# A nanobody against the helical face of a RelE/ParE family toxin

How should a binder cover a helical surface where hydrocarbon and charge lie side by side? Burying nonpolar groups is generally favorable, but a charged group stripped of water needs a partner in return. This is the problem posed by our target, a bacterial RelE/ParE family toxin from a type II toxin-antitoxin system. The structures and binding outcomes described here come from a predictive model, with nothing measured experimentally.

Target sequence: MYKIEYLPCALDDLKEIAGYIMDKLDNPIAAENLVKEIVEKVDLLSDFPYSAPCYMPIKSLTHEYRKLLVKNYFIFYKVNETEKTVTVARIIYARRNIGTLLENT

Starting nanobody: EVQLVESGGGVVQPGGSLRLSCAASGFTFSRYFMSWVRQAPGKGPEWVSSIFFNGHLALYADSVKGRFTISRDNSKNTLYLQMNSLRPEDTALYYCAKEDYYRSGREYSSQGTLVTVSS

Residues are numbered sequentially along each chain, without an antibody numbering scheme. All edits are in the binder.

## 1. F53K

F53K is predicted to destabilize the complex relative to the starting design. The binder's F53, in CDR2, rests against target A18, M22, P28 and A31, whereas the lysine mutant cannot be placed reliably. A charged amine probably suits these nonpolar surroundings poorly.

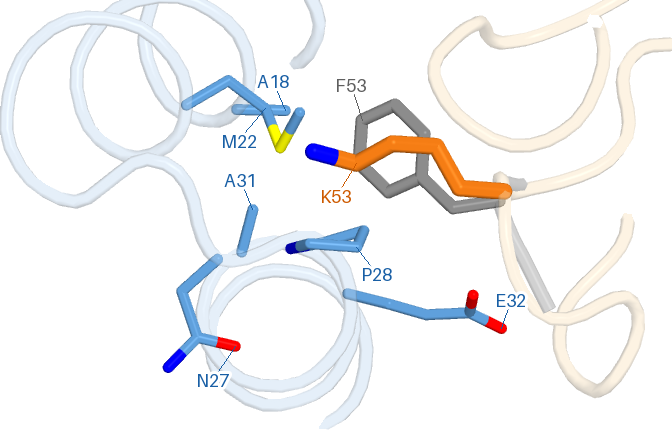
F53K is laid onto the earlier design's pose, with the old side chain gray, the new one orange, and target residues including A18, M22, P28 and A31 blue. Here and below, any dashes link polar atoms that lie close in one sampled model; the discussion ignores those that don't recur across predictions.

## 2. F53L

Predicted affinity falls with F53L. Leucine keeps the hydrophobic character but is smaller and branched, which suggests that the target patch prefers a broad, flat ring. The mutant's pose is too uncertain to say which contacts suffer.

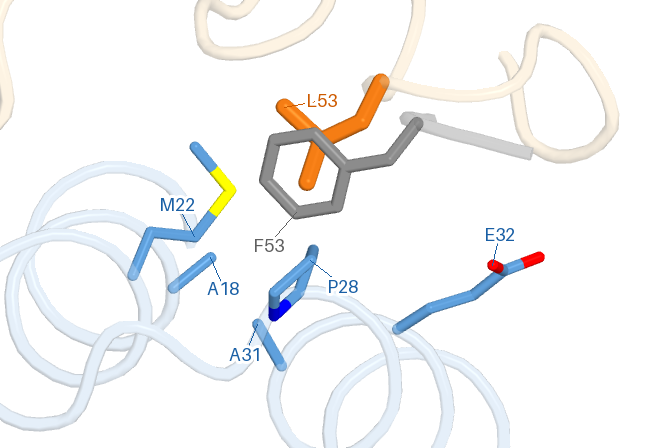
F53L is shown with target A18, M22, P28, A31 and E32.

## 3. G55A

G55A is predicted to be tolerated, without a gain, so glycine stays. The binder's G55 only grazes target E32. An added methyl may cost little here, although there is no dependable pose to show how it fits.

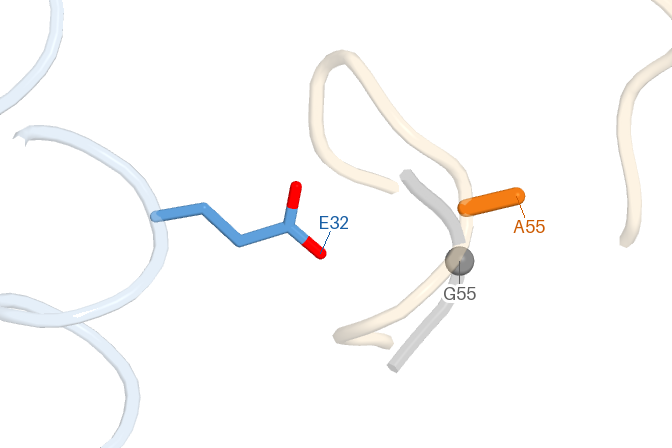
G55A is shown beside target E32.

## 4. F53H

F53H is expected to hurt, and the starting design remains the best so far. Histidine offers a flat ring, but a smaller and more polar one. No trustworthy pose emerges, so it remains an inference that the patch around target M22 wants both aromatic breadth and hydrophobicity.

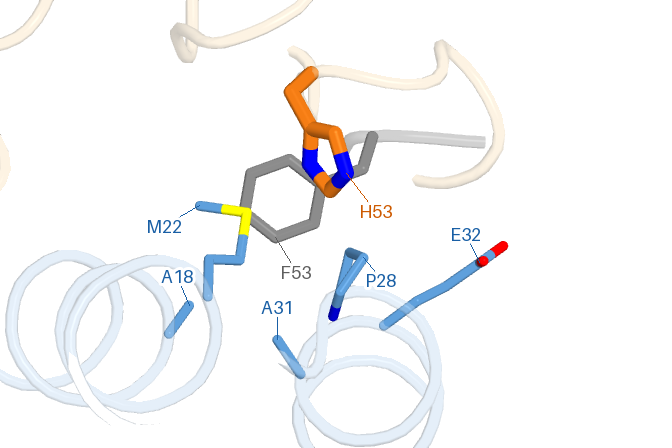
F53H appears with target A18, M22, P28, A31 and E32.

## 5. N54G

Predicted affinity rises with N54G, which is carried forward. Glycine gives up the asparagine's packing against target E32 but keeps the backbone hydrogen bond to it, while binder F33 gains contact with target A18. Removing a polar side chain, or freeing the backbone, may let the loop settle better.

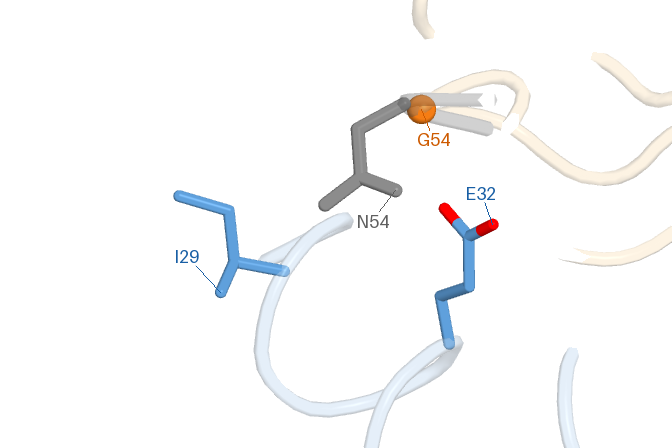
N54G is shown with target I29 and E32.

## 6. S50E

S50E is predicted to be severely damaging and is dropped. The serine's hydrogen bond to target K15 becomes a salt bridge, but the whole pose shifts. Binder F33 and F52 both lose target A18, and binder W47 loses target L11. The longer glutamate apparently reaches its partner at the expense of the surrounding packing.

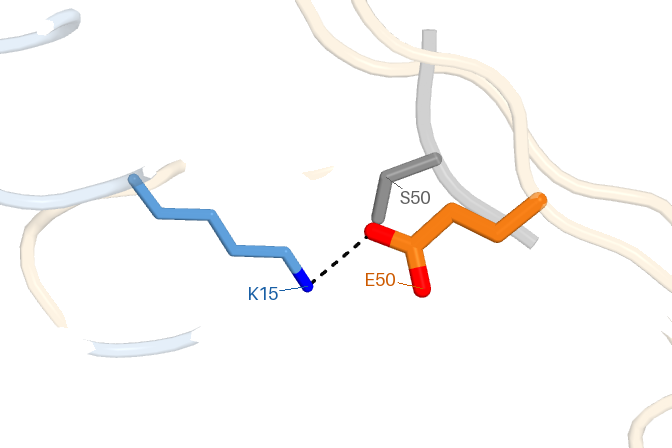
S50E appears beside target K15.

## 7. G54L

G54L is predicted to stabilize the complex, making this mutant the best design so far. Leucine retains the backbone hydrogen bond to target E32 and lays its side chain against target P28, I29 and E32. Binder F53 also gains a backbone hydrogen bond to that glutamate. The likely benefit is coverage of nonpolar surface that glycine cannot reach.

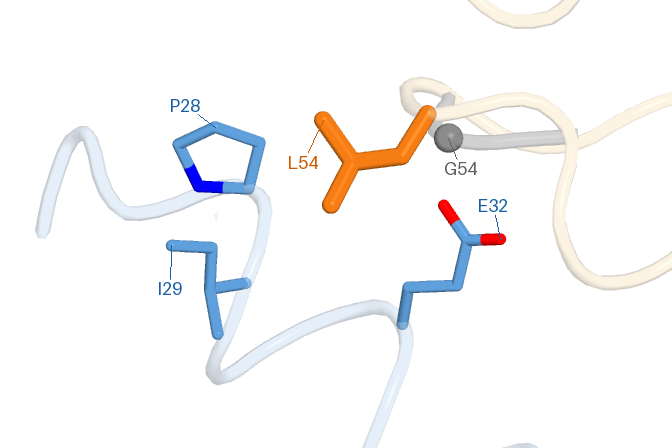
G54L is shown with target P28, I29 and E32.

## 8. R103N

R103N leaves predicted affinity about where it was, and arginine stays. The binder's R103, in CDR3, forms a salt bridge with target D23, while asparagine finds no lasting partner. Such an ion pair may be worth little once the cost of displacing water is paid.

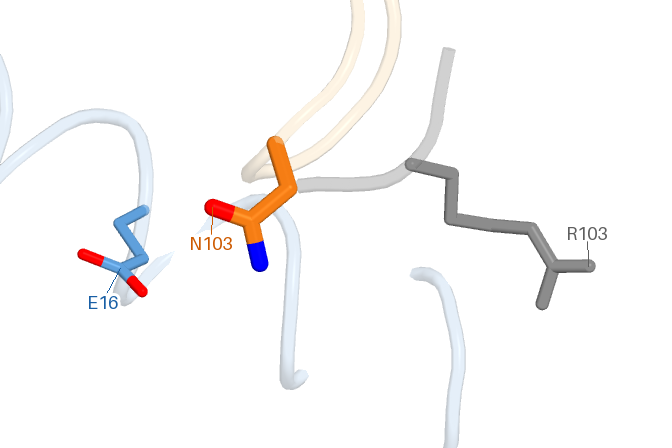
R103N is shown near target E16, with the old binder laid onto the new pose.

## 9. E99M

E99M is expected to hurt and is not kept. The salt bridge from binder E99 to target K15 disappears, and methionine makes no consistent contact in its place. Binder R106 also ceases to sit near that lysine, but relief from this like-charge approach seems insufficient to replace the carboxylate.

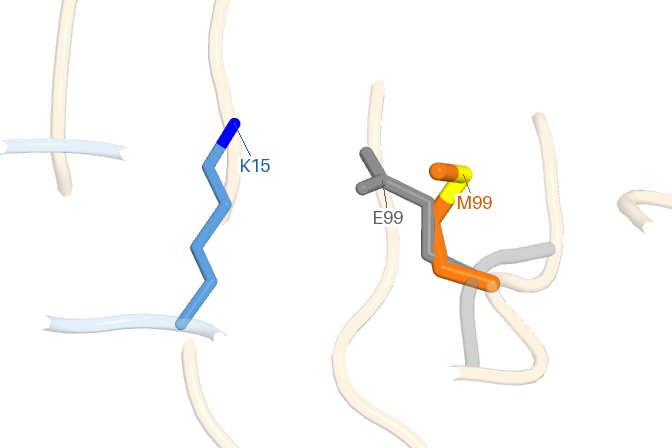
E99M appears with target K15.

## 10. H56N

H56N is predicted to be neutral, so histidine remains. Both residues hydrogen-bond to target E32 through the backbone, which plausibly explains why exchanging the side chain matters so little.

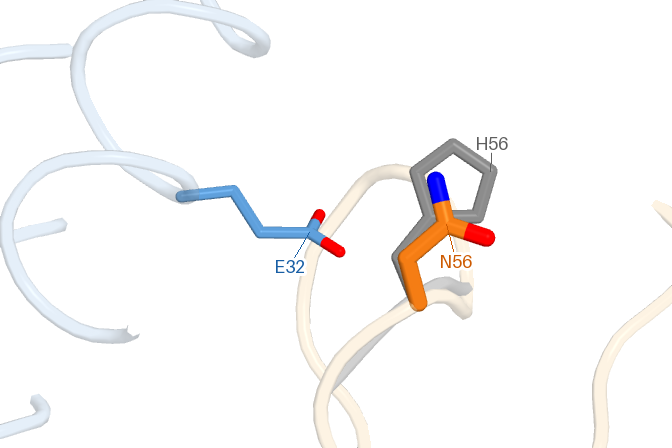
H56N is shown beside target E32.

## 11. F52T

With F52T, predicted affinity falls, and the edit is discarded. The phenylalanine spans target A18, E32 and V35, while threonine reaches only E32. Threonine and binder H56 each gain a hydrogen bond to that glutamate, but binder L57 loses its backbone bond to it, and binder L59 leaves target L11. The new polar contacts apparently cannot replace a ring that bridges the helices.

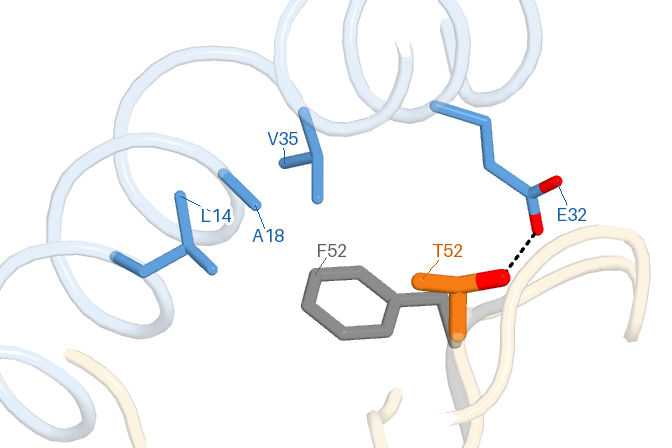
F52T appears with target L14, A18, E32 and V35.

## 12. H56G

H56G is predicted to be tolerated, but offers no advantage and is not adopted. The backbone hydrogen bond to target E32 survives with no side chain at all, supporting the idea that the histidine ring contributes little.

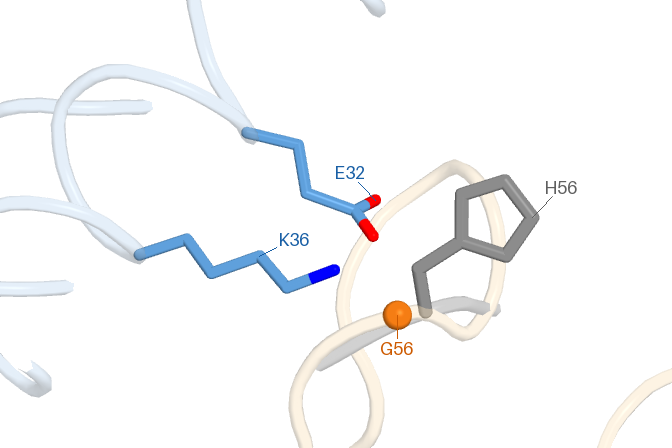
H56G is shown with target E32 and K36.

## 13. F33W

F33W is predicted to destabilize the complex, so phenylalanine stays in this CDR1 position. It lies against target K15, A18 and G19, whereas tryptophan meets L14 and K15. Binder F52 loses target A18, and binder F53 loses its backbone bond to target E32.

Further out, binder L59 trades target L11 for V39, binder D62 gains a salt bridge to target K3, and binder K65 hydrogen-bonds to the backbone of target I4. The larger ring seems to tilt the interface toward its edge at the expense of its center.

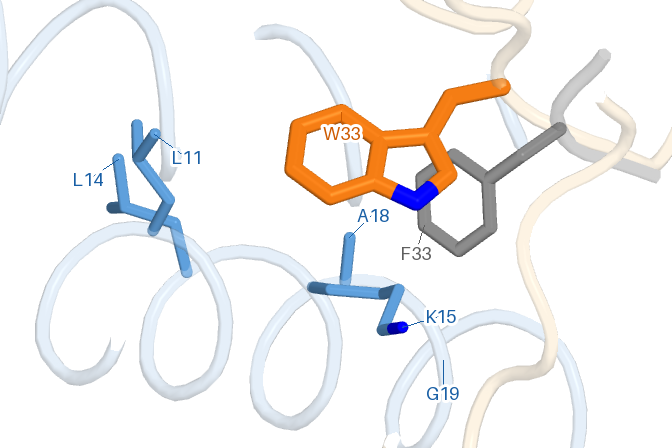
F33W appears with target L11, L14, K15, A18 and G19.

## 14. S30Y

S30Y is expected neither to help nor to hurt, and serine is retained. Serine scarcely reaches target M22, while tyrosine covers target M22 and P28 and hydrogen-bonds to D26. The contacts do not explain why this brings no gain.

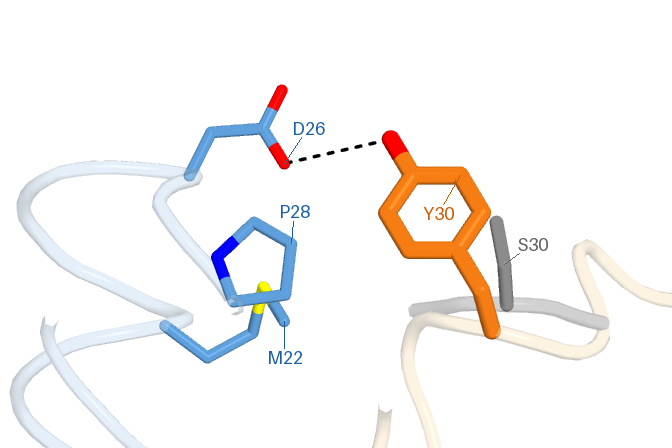
S30Y is shown with target M22, D26 and P28.

## 15. H56D/L57V

H56D/L57V is predicted to be advantageous, and both edits enter the best design so far. Each position keeps its backbone hydrogen bond to target E32, and binder G55 gains one. The aspartate also rests against that glutamate despite their like charges. Valine keeps the leucine's packing on target E32 but exchanges V35 for K36.

A better fit of the loop around the target's carboxylate may outweigh the repulsion. Because the edits arrive together, neither can be credited alone.

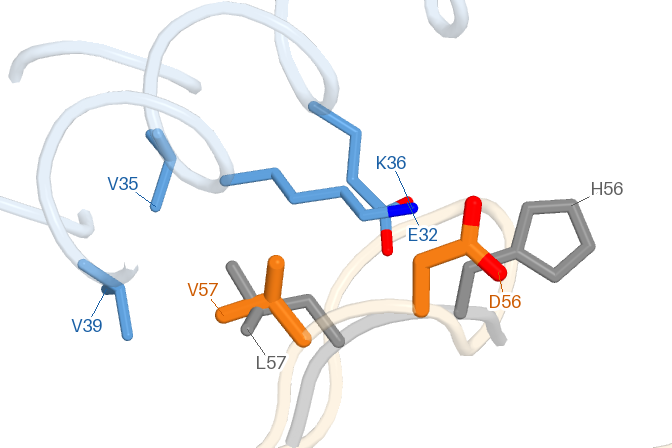
H56D/L57V appears with target E32, V35, K36 and V39.

## 16. L54S

Predicted affinity falls with L54S, so leucine stays. Serine keeps the backbone bond to target E32 and adds another hydrogen bond to it, but forfeits the packing on target I29 and E32. Binder F33 also loses target G19, and binder F52 loses target L14. As the asparagine and glycine comparisons suggest, nonpolar coverage seems more useful here than a small polar group.

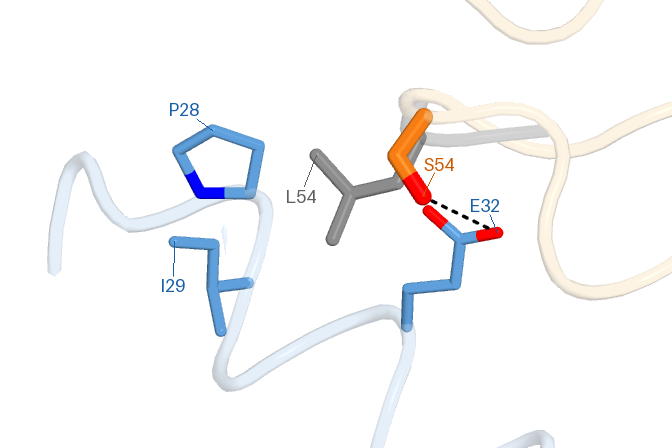
L54S is shown with target P28, I29 and E32.

## 17. G55R

G55R is predicted to destabilize the complex greatly and is rejected. The glycine's backbone now hydrogen-bonds to target E32, which arginine only brushes. Binder F33 loses target A18 and G19, and binder S50 loses its bond to target K15. New contacts from binder L59 to target Y6 and V39, and from binder D62 to target K3, do not compensate.

Alanine's earlier tolerance suggests that arginine's bulk or charge is the trouble, though the neighboring residues have changed since that comparison.

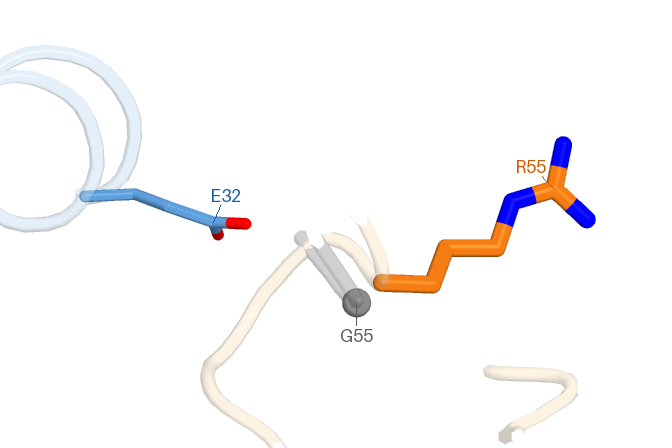
G55R appears beside target E32.

## What this target wants from a binder

The best design overall is mutant 15, which carries N54L/H56D/L57V relative to the start. Its predicted affinity is far higher than the starting design's, and its interface is modelled with moderate confidence.

Final nanobody: EVQLVESGGGVVQPGGSLRLSCAASGFTFSRYFMSWVRQAPGKGPEWVSSIFFLGDVALYADSVKGRFTISRDNSKNTLYLQMNSLRPEDTALYYCAKEDYYRSGREYSSQGTLVTVSS

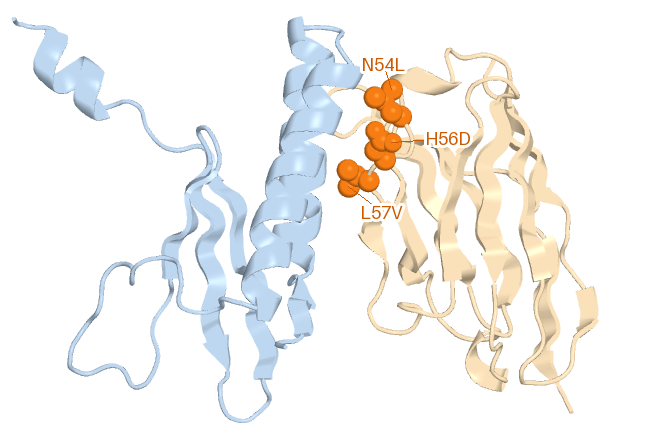
The whole final complex is shown with the target pale blue, the binder pale orange, and side chains that differ from the start as orange spheres.

The predictions favor a binder whose backbone, from position 53 through 57, wraps target E32 in hydrogen bonds, with nonpolar side chains alongside. Phenylalanine is the preferred residue among those tried at binder positions 33, 52 and 53, together covering target A18, G19, M22, A31 and V35. Leucine at 54 extends that cover to target I29, and binder D56 and V57 are favored as a pair. Target K15 is best met by a small hydroxyl at binder position 50 and a carboxylate at 99.

Binder positions 30, 56 and 103 appear more forgiving. The predictions argue against smaller or polar replacements for the rings at 52 and 53, tryptophan at 33, serine or asparagine at 54, methionine at 99, and especially glutamate at 50 or arginine at 55. On this surface, an added hydrogen bond or salt bridge is not expected to repay the loss of central packing.